Shaping a minibinder against a Flavobacteriaceae PIN domain

An isoleucine on one of the target's helices lay in the middle of the site, with side chains from two binder helices gathered around it. The target was a PIN domain-containing protein from Flavobacteriaceae, and the binder was a helical miniprotein of 78 residues.

Target sequence: MKASDIERLIFSPFHTSKILHYFLSGAKSVNSKCIKTELVYLLLPFIYNNPIQSKLKNLNTNSKFNAFIVNTDFDIFISSLNQRINDYRKTTNTAIIILANEIDLDINEFLIPNTEIHYKEEKDNYLKPIYKAAYNLGVILGKEQYLSVFKKLRITEI

Starting binder: SEAAEKARELFQEFKEDGSAEALKRFAEYIVDNLSSGSSSEEKLKFFKEILKILPKKYQRVVEFAFYGYNYSFFDFLN

In silico complex, binder last:
């Protein structure tokens, strides 16, 4: 798959739905309640930030969110985070609708998939690192109290 | 409304066709009409109409797309 095909795929609602599925699978692997629904809007701002994506794809399942923050210069990222959440909101909502069609997805206080996937099954060398980054973000956010995440990221609205 | 009728048609096309493209057209149309482009009155009318025609599993994402989210919303979901 050529790099130009990957860029076009990355912005596809179906690609976003797949990224979302890996994210939820990662959170579910460490928390039976998976993730607080509002946290889903952090996914695309994190994944589509190249420095953050690079750190995420190199994490392991023992990593914690606080350690990830300390080792990353988040001040620049946080300054634009609310805008990026808003910029991706339509894409995220579209991906949720698509995923809810593809699997049994419990959309309530928590966003909980009935089916889990793992990036080790993915063979494409372009897609696997992106899916791993999404999965790992799910793992580190799934370990956290959601208000602690918003406080650390200085989010007052999402 | 015309927007709600089109959404119903797109949902029906998706239900009959089952294709990825039909699903994409439906999902994007819903989100666009809830999130931008229209007056607040038109978005509210569309929101109320679409909740009547969609399966329950889409209800929460439609609500998120319409109301947006803020810090007070976290307190409500507590």
């Amino acid at each position: 798959m050529k790099a130009s095909d990957i860029e076009r795929l990355i912005f596809s609602p179906f690609h976003t739905s797949k990224i979302l599925h890996y994210f939820l699978s990662g959170a579910k692997s460490v928390n039976s309640k998976c993730i607080k629904t509002e946290l889903v809007y952090l996914l695309l701002p994190f994944i589509y930030n190249n420095p953050i994506q690079s750190k995420l794809k190199n994490l392991n399942t023992n990593s914690k969110f606080n350690a990830f923050i300390v080792n990353t210069d988040f001040d620049i990222f946080i300054s634009s985070l609310n805008q990026r959440i808003n910029d991706y909101r339509k894409t995220t909502n579209t991906a949720i609708i698509i995923l809810a069609n593809e699997i049994d997805l419990d959309i309530n206080e928590f966003l909980i998939p009935n089916t889990e996937i793992h990036y080790k099954e993915e063979k494409d060398n372009y897609l696997k690192p992106i899916y791993k980054a999404a999965y790992n973000l799910g793992v580190i956010l799934g370990k956290e109290q959601y208000l602690s995440v918003f406080k650390k990221l200085r989010i007052t609205e999402i | 409304s015309e927007a709600a009728e089109k959404a119903r048609e797109l949902f029906q096309e998706f239900k009959e066709d089952g294709s990825a493209e039909a699903l994409k057209r439906f999902a994007e149309y819903i989100v666009d009409n809830l999130s931008s482009g229209s007056s607040s009155e038109e978005k509210l009318k569309f929101f109320k109409e679409i909740l009547k025609i969609l399966p329950k599993k889409y209800q929460r994402v439609v609500e998120f797309a319409f109301y947006g989210y803020n810090y007070s919303f976290f307190d409500f979901l507590n």

That isoleucine was the target's Ile97, met by the binder's Ala27, Ile30, Tyr58 and Val61. Every structure and outcome here came from computer prediction, with nothing measured at the bench. Each round mutated the best binder so far, called the baseline, and was judged against it.

Round one put methionine in place of Leu23, valine in place of Ala27 and proline in place of Arg60. This variant was thought to be far less able to bind the target. In the baseline, these residues had touched the target's Ile98 and Asn101, Ile97, and Ile107 and Asn108, respectively. The mutant could not be placed reliably. Proline may have disrupted the binder's fourth helix, but no mutation was tested alone.

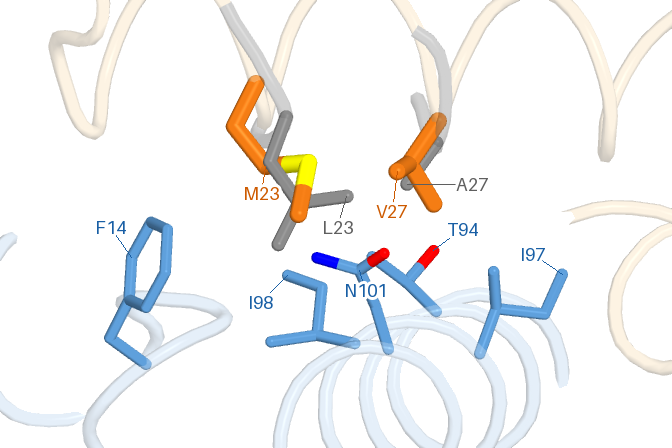
Valine in place of Ala27 and methionine in place of Leu23 near the target's Ile97, Ile98 and Asn101, with old side chains gray, new ones orange and target residues blue. Throughout, dashed lines are the polar contacts of just the one model drawn; the discussion ignores those that don't recur across predictions.

Round two tried tyrosine in place of Gly68, and the binder was expected to bind less tightly. The glycine, in the fourth helix, had made no consistent contact, and the tyrosine version gave no trustworthy complex. Perhaps there was too little room for a ring.

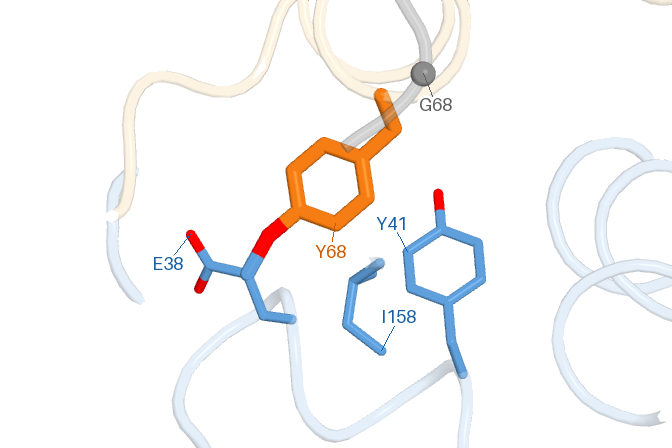
Tyrosine in place of Gly68, with the target's Glu38, Tyr41 and Ile158.

Bearing lysine in place of Asp32, phenylalanine in place of Tyr58 and isoleucine in place of Leu77, the binder of round three was predicted to bind less strongly. Asp32 had formed a salt bridge with the target's Lys90, Tyr58 had rested on Ile97, and Leu77 had lacked a regular partner. The new complex was too uncertain to read, though setting lysine against lysine was a plausible liability.

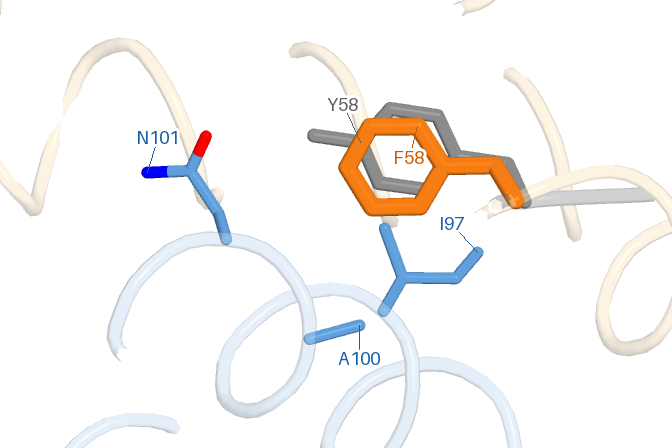
Phenylalanine in place of Tyr58, with the target's Ile97, Ala100 and Asn101.

Round four's variant, with glutamine in place of Asp32, was thought to be less able to bind. Again no dependable arrangement emerged. Glutamine can form hydrogen bonds but carries no charge, which suggested that the target's Lys90 favored an acidic partner.

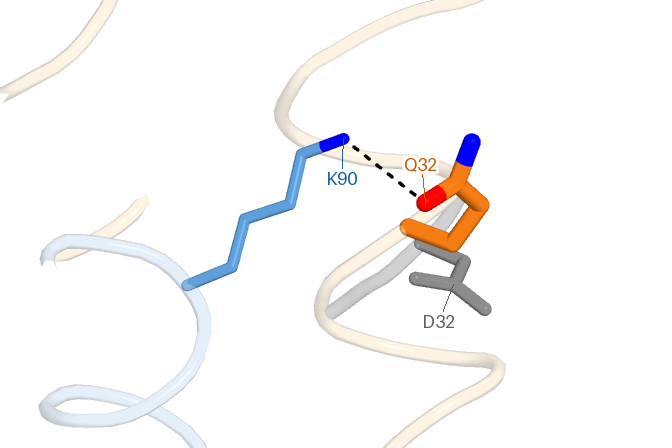
Glutamine in place of Asp32, with the target's Lys90.

With methionine in place of Phe26 and valine in place of Ala27, round five was expected to bind less tightly. On the second helix, Phe26 had only grazed the target's Ile97, while Ala27 lay against it. The mutant's position was unresolved. Branched valine might have crowded that spot, but it never appeared without other mutations.

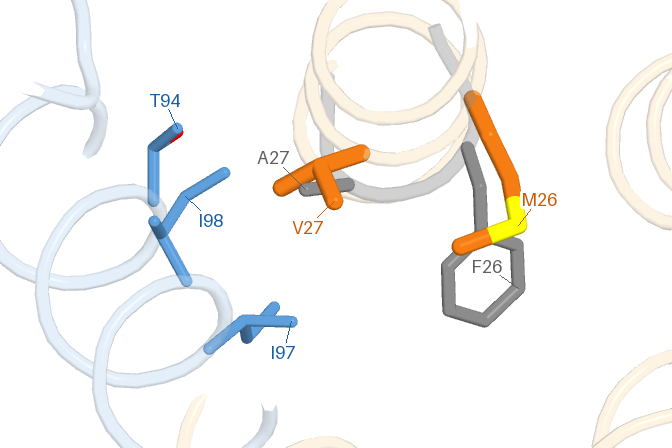
Valine in place of Ala27 and methionine in place of Phe26, with the target's Thr94, Ile97 and Ile98.

Round six introduced phenylalanine in place of Leu77, and predicted binding strength was about unchanged. Neither side chain, on the fifth helix, held a lasting contact with the target. The starting design remained the baseline.

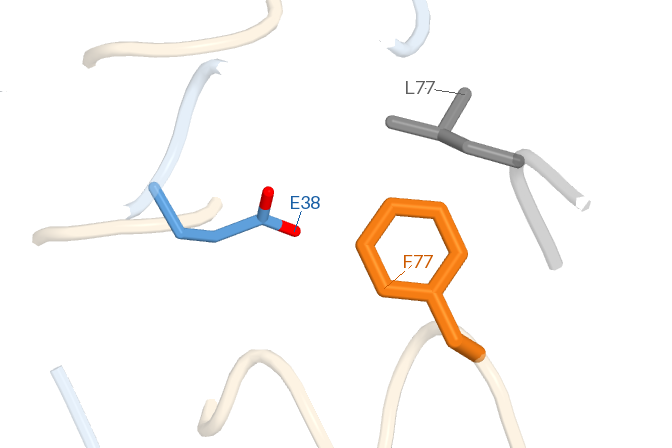
Phenylalanine in place of Leu77 near the target's Glu38, with the old binder overlaid on the new pose.

In round seven, arginine in place of Ala20 was thought to leave the binder better able to bind. Like alanine, arginine touched the target's Phe14, but it also reached Glu102 to form a salt bridge. Its long stem and charged tip seemed to suit an aromatic patch with an acid nearby. Arg20 joined the baseline.

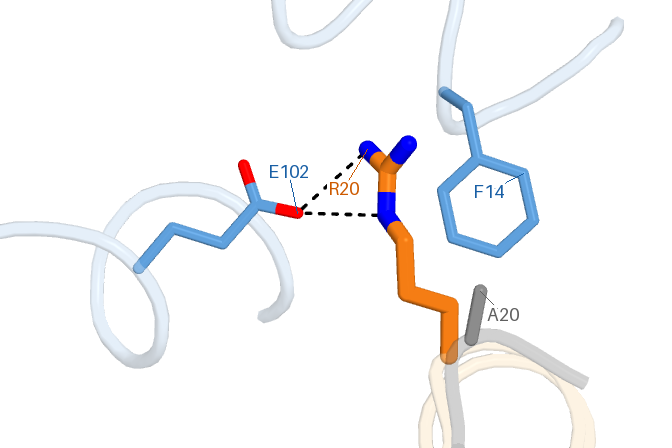
Arginine in place of Ala20, with the target's Phe14 and Glu102.

With tryptophan in place of both Arg20 and Asp75, round eight was expected to bind less tightly. Trp20 covered the target's Pro13 and Phe14 but gave up the salt bridge. Trp75, where aspartate had found no steady partner, met Leu147 and Phe150 and hydrogen-bonded to the backbone of Ile155. The added contact evidently did not offset the costs, and the pair was dropped.

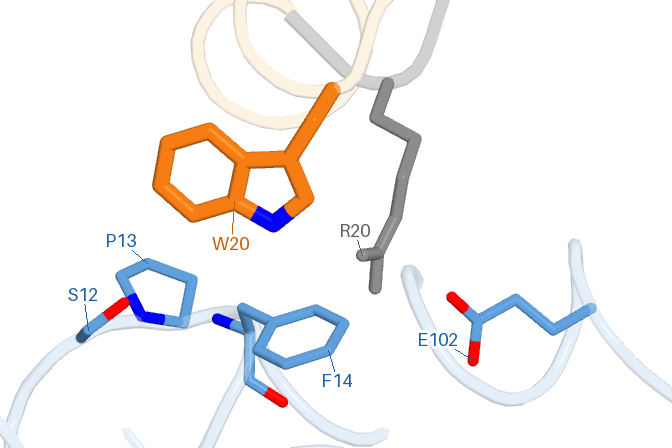
Tryptophan in place of Arg20, with the target's Pro13, Phe14 and Glu102.

Round nine put tyrosine in place of Gly68 on the Arg20 baseline, and the binder was predicted to bind less strongly. Glycine had just brushed the target's Arg89 and Ile158. Tyrosine leaned on Tyr41, the binder shifted, and its Ser36 and Tyr69 lost hydrogen bonds to the target's Lys90 and Ile158, respectively. Other contacts formed, but the ring appeared to displace a better fit.

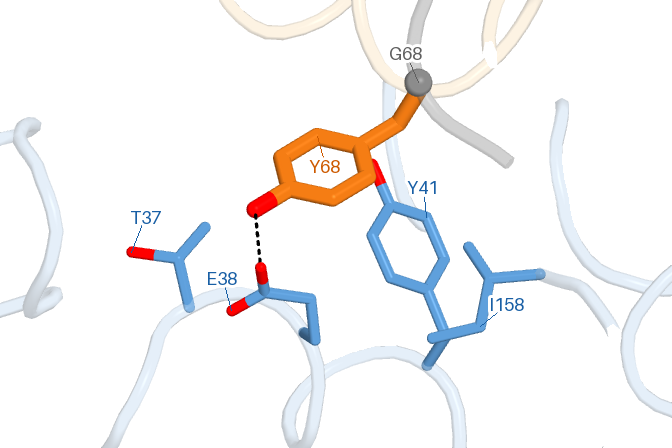
Tyrosine in place of Gly68, with the target's Thr37, Glu38, Tyr41 and Ile158.

Round ten's variant, with tyrosine in place of Phe14, was thought to be about as able to bind as the baseline. Either ring, on the binder's first helix, lay against the target's Asn101, and the added hydroxyl made no hydrogen bond to it. The mutation was not kept.

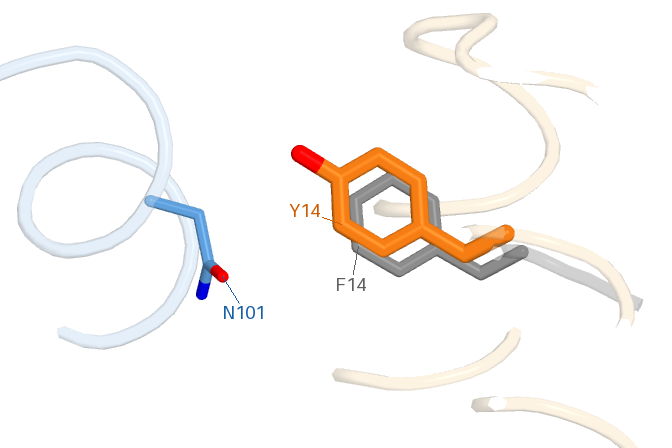
Tyrosine in place of the binder's Phe14, with the target's Asn101.

With leucine in place of Tyr58, tyrosine in place of Gly68 and phenylalanine in place of Leu77, round eleven was expected to bind less tightly. Position 58 traded the target's Ile97 and a hydrogen bond to Asn101 for packing against Ala100 and Asn101. Phe77 found Leu147, while Tyr68 hydrogen-bonded to Glu38 and touched Tyr41 and Ile158. The binder shifted again. Given its history, Tyr68 was the likeliest cause of the decline.

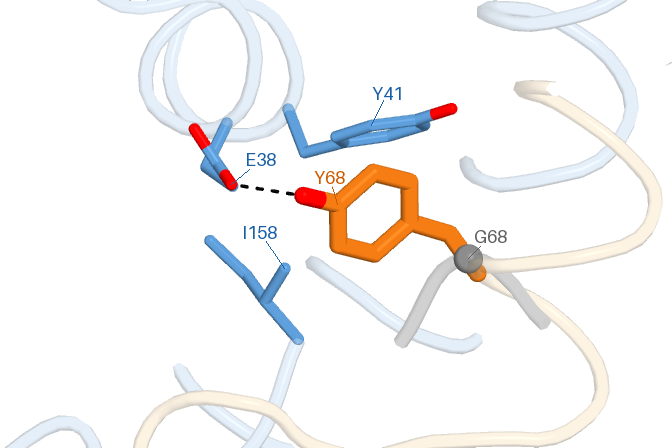
Tyrosine in place of Gly68, with the target's Glu38, Tyr41 and Ile158.

Bearing glutamine in place of Lys24, the binder of round twelve was predicted to bind with much the same strength. Both side chains rested on the target's Pro13 and Phe14, so the charge seemed dispensable. The baseline stood.

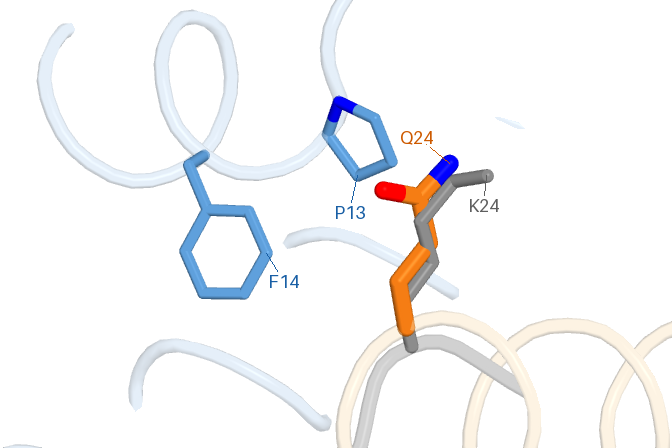
Glutamine in place of Lys24, with the target's Pro13 and Phe14.

Round thirteen combined methionine in place of Leu23, leucine in place of Tyr58 and phenylalanine in place of Leu77, and was thought to be better able to bind. Met23 kept the target's Asn101 but released Ile98. Leu58 moved from Ile97 to Ala100 and Asn101, and the previously idle position 77 now met Glu38, Asn108 and Glu109. As the binder resettled, its Lys57 and Arg60 hydrogen-bonded to the backbone of the target's Asn101 and Ile107, respectively. The mutations may have cooperated in reseating the helices, and all three were carried forward without any earning sole credit.

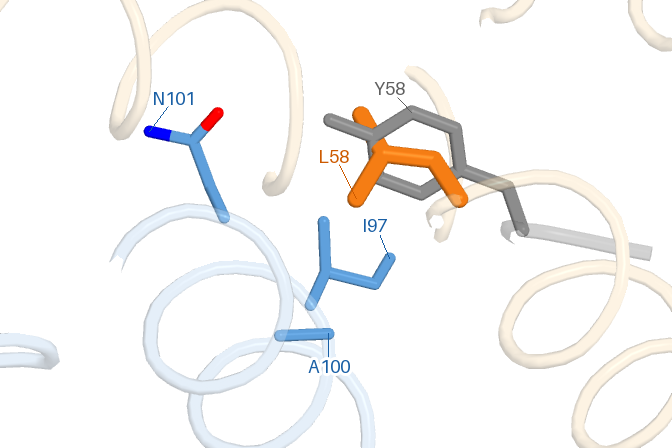
Leucine in place of Tyr58, with the target's Ile97, Ala100 and Asn101.

With histidine in place of Phe64, round fourteen was expected to bind less tightly. Phenylalanine, on the fourth helix, had filled a pocket lined by the target's Thr37, Val40, Tyr41, Ile96 and Ile107. Histidine gained a hydrogen bond to Tyr41 but lost Val40 and Ile96. A smaller, polar ring apparently served this largely hydrophobic pocket less well.

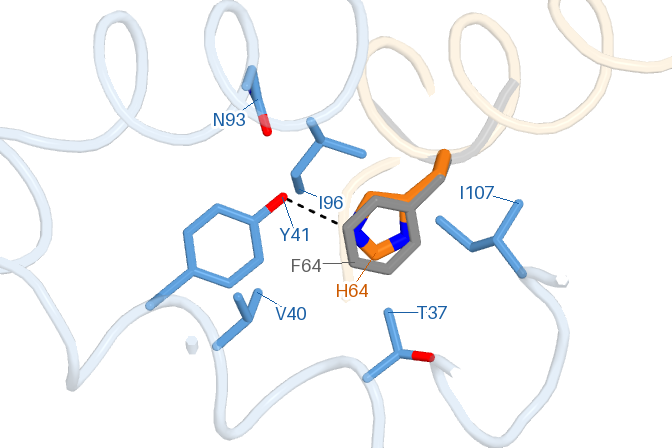
Histidine in place of Phe64, with the target's Thr37, Val40, Tyr41, Ile96 and Ile107.

Bearing tyrosine in place of Phe14 and glutamine in place of Lys24, the binder of round fifteen was predicted to bind more strongly. Phenylalanine had by now only skimmed the target's Asn101, whereas tyrosine hydrogen-bonded to it. Gln24 retained Pro13 but left the target's Phe14, and the binder's Glu28 also reached Pro13. Each mutation had been neutral on an earlier baseline, so the gain may have needed the pairing or the reseated helices. Both were kept.

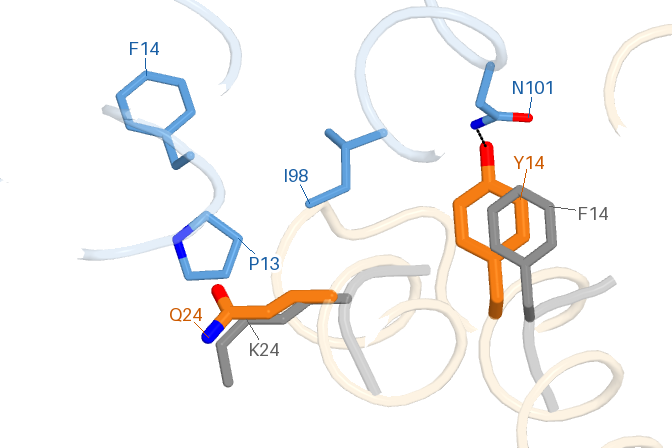
Glutamine in place of Lys24 and tyrosine in place of the binder's Phe14, with the target's Pro13, Phe14 and Asn101.

Round sixteen put valine in place of Arg20, glutamate in place of Lys57 and arginine in place of Phe64. This variant was thought to be far less able to bind, and it yielded no credible complex. Arg20 had touched the target's Phe14, Lys57 had bonded to Asn101's backbone, and Phe64 had occupied the pocket. Burying a charge there was probably costly, though the other mutations could have contributed.

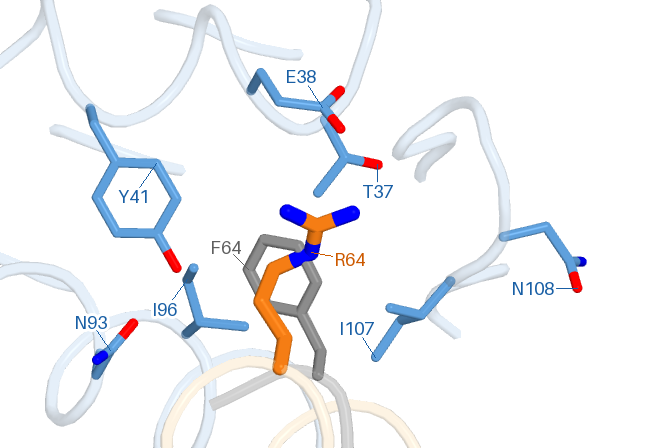
Arginine in place of Phe64, with the target's Thr37, Tyr41, Ile96 and Ile107.

With phenylalanine in place of Tyr14, leucine in place of Met23 and leucine in place of Phe73, round seventeen was expected to bind less tightly. Leu23 regained the target's Ile98, and Leu73 preserved contact with Glu38, Tyr41 and Ile158, adding a backbone hydrogen bond to the last. However, positions 14 and 57 both lost their hydrogen bonds to the target's Asn101, which might explain the decline.

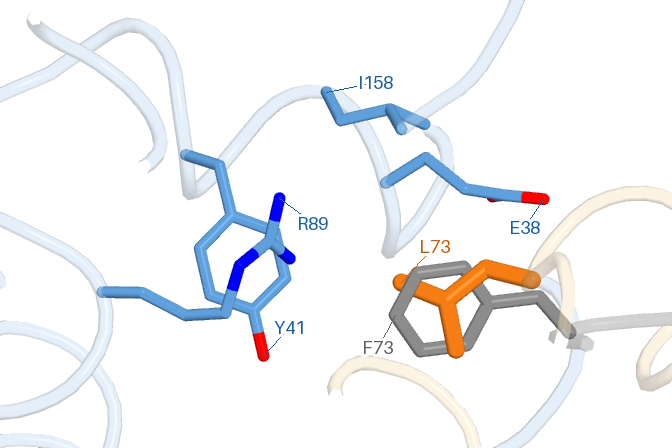
Leucine in place of Phe73, with the target's Glu38, Tyr41 and Ile158.

Round eighteen tested tyrosine in place of Gly68 on the current baseline, and predicted binding was weaker. Where glycine had no stable contact, the ring touched the target's Tyr41, Arg89 and Ile158. Those contacts alone did not account for the loss.

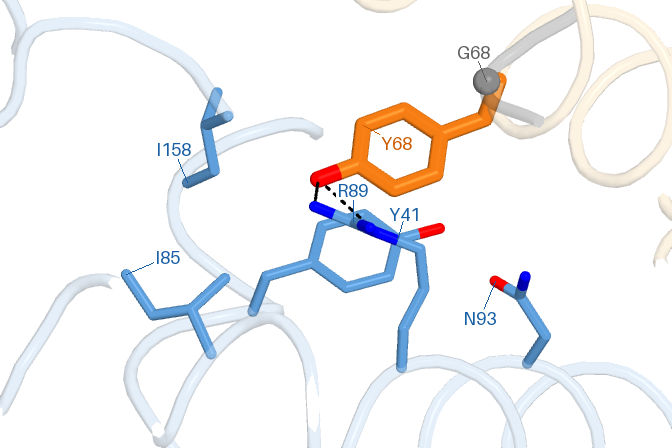
Tyrosine in place of Gly68, with the target's Tyr41, Arg89 and Ile158.

In round nineteen, alanine in place of Val61 was thought to leave the binder better able to bind. Alanine still touched the target's Ile96 and Ile97, while the binder's Val62, Phe76 and Phe77 newly reached Ile97, Ile107 and Thr37, respectively. Trimming this central side chain presumably let the surfaces close together, and the mutation was kept.

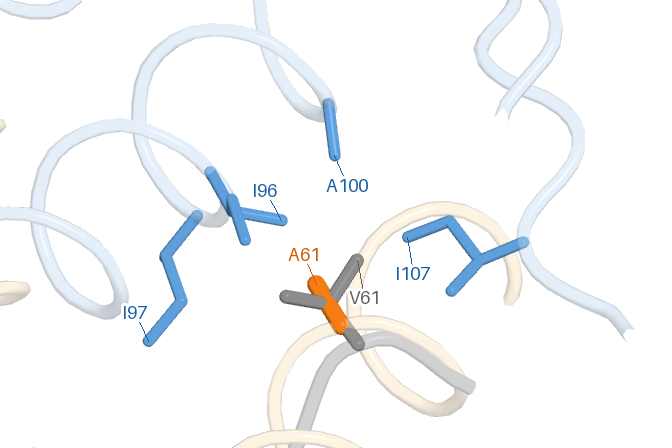
Alanine in place of Val61, with the target's Ile96, Ile97, Ala100 and Ile107.

That variant was the best overall, with a confidently modelled interface and far stronger predicted binding than the start. It carried Tyr14, Arg20, Met23, Gln24, Leu58, Ala61 and Phe77.

Final binder: SEAAEKARELFQEYKEDGSREAMQRFAEYIVDNLSSGSSSEEKLKFFKEILKILPKKLQRAVEFAFYGYNYSFFDFFN

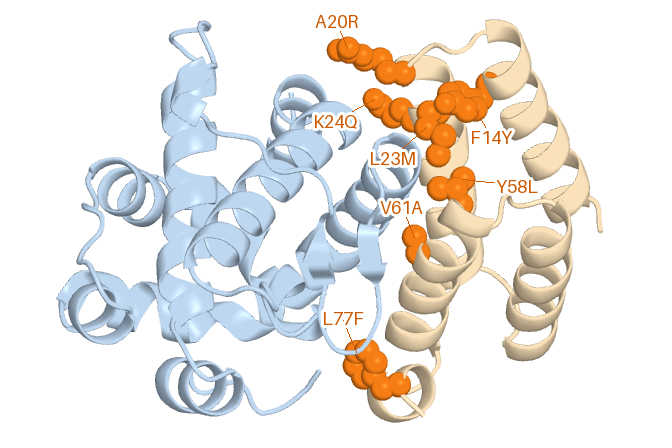
The whole final complex, with the target pale blue, the binder pale orange and side chains that differ from the start as orange spheres.

For this target, the predictions favored a close hydrophobic fit, with alanine at binder positions 27 and 61 against the target's Ile97 and phenylalanine at 64 in the pocket beside Tyr41. Around that core, they favored an acid at 32 facing Lys90 and arginine at 20 over the target's Phe14, although its salt bridge to Glu102 did not persist. The binder's Tyr14 and Lys57 supplied hydrogen bonds to the target's Asn101, while Met23, Leu58 and Phe77 helped as a set. The predictions argued against tyrosine at 68, a polar side chain at 64 and removal of the charge at 32, and they often preferred a snug fit to a larger side chain with more contacts.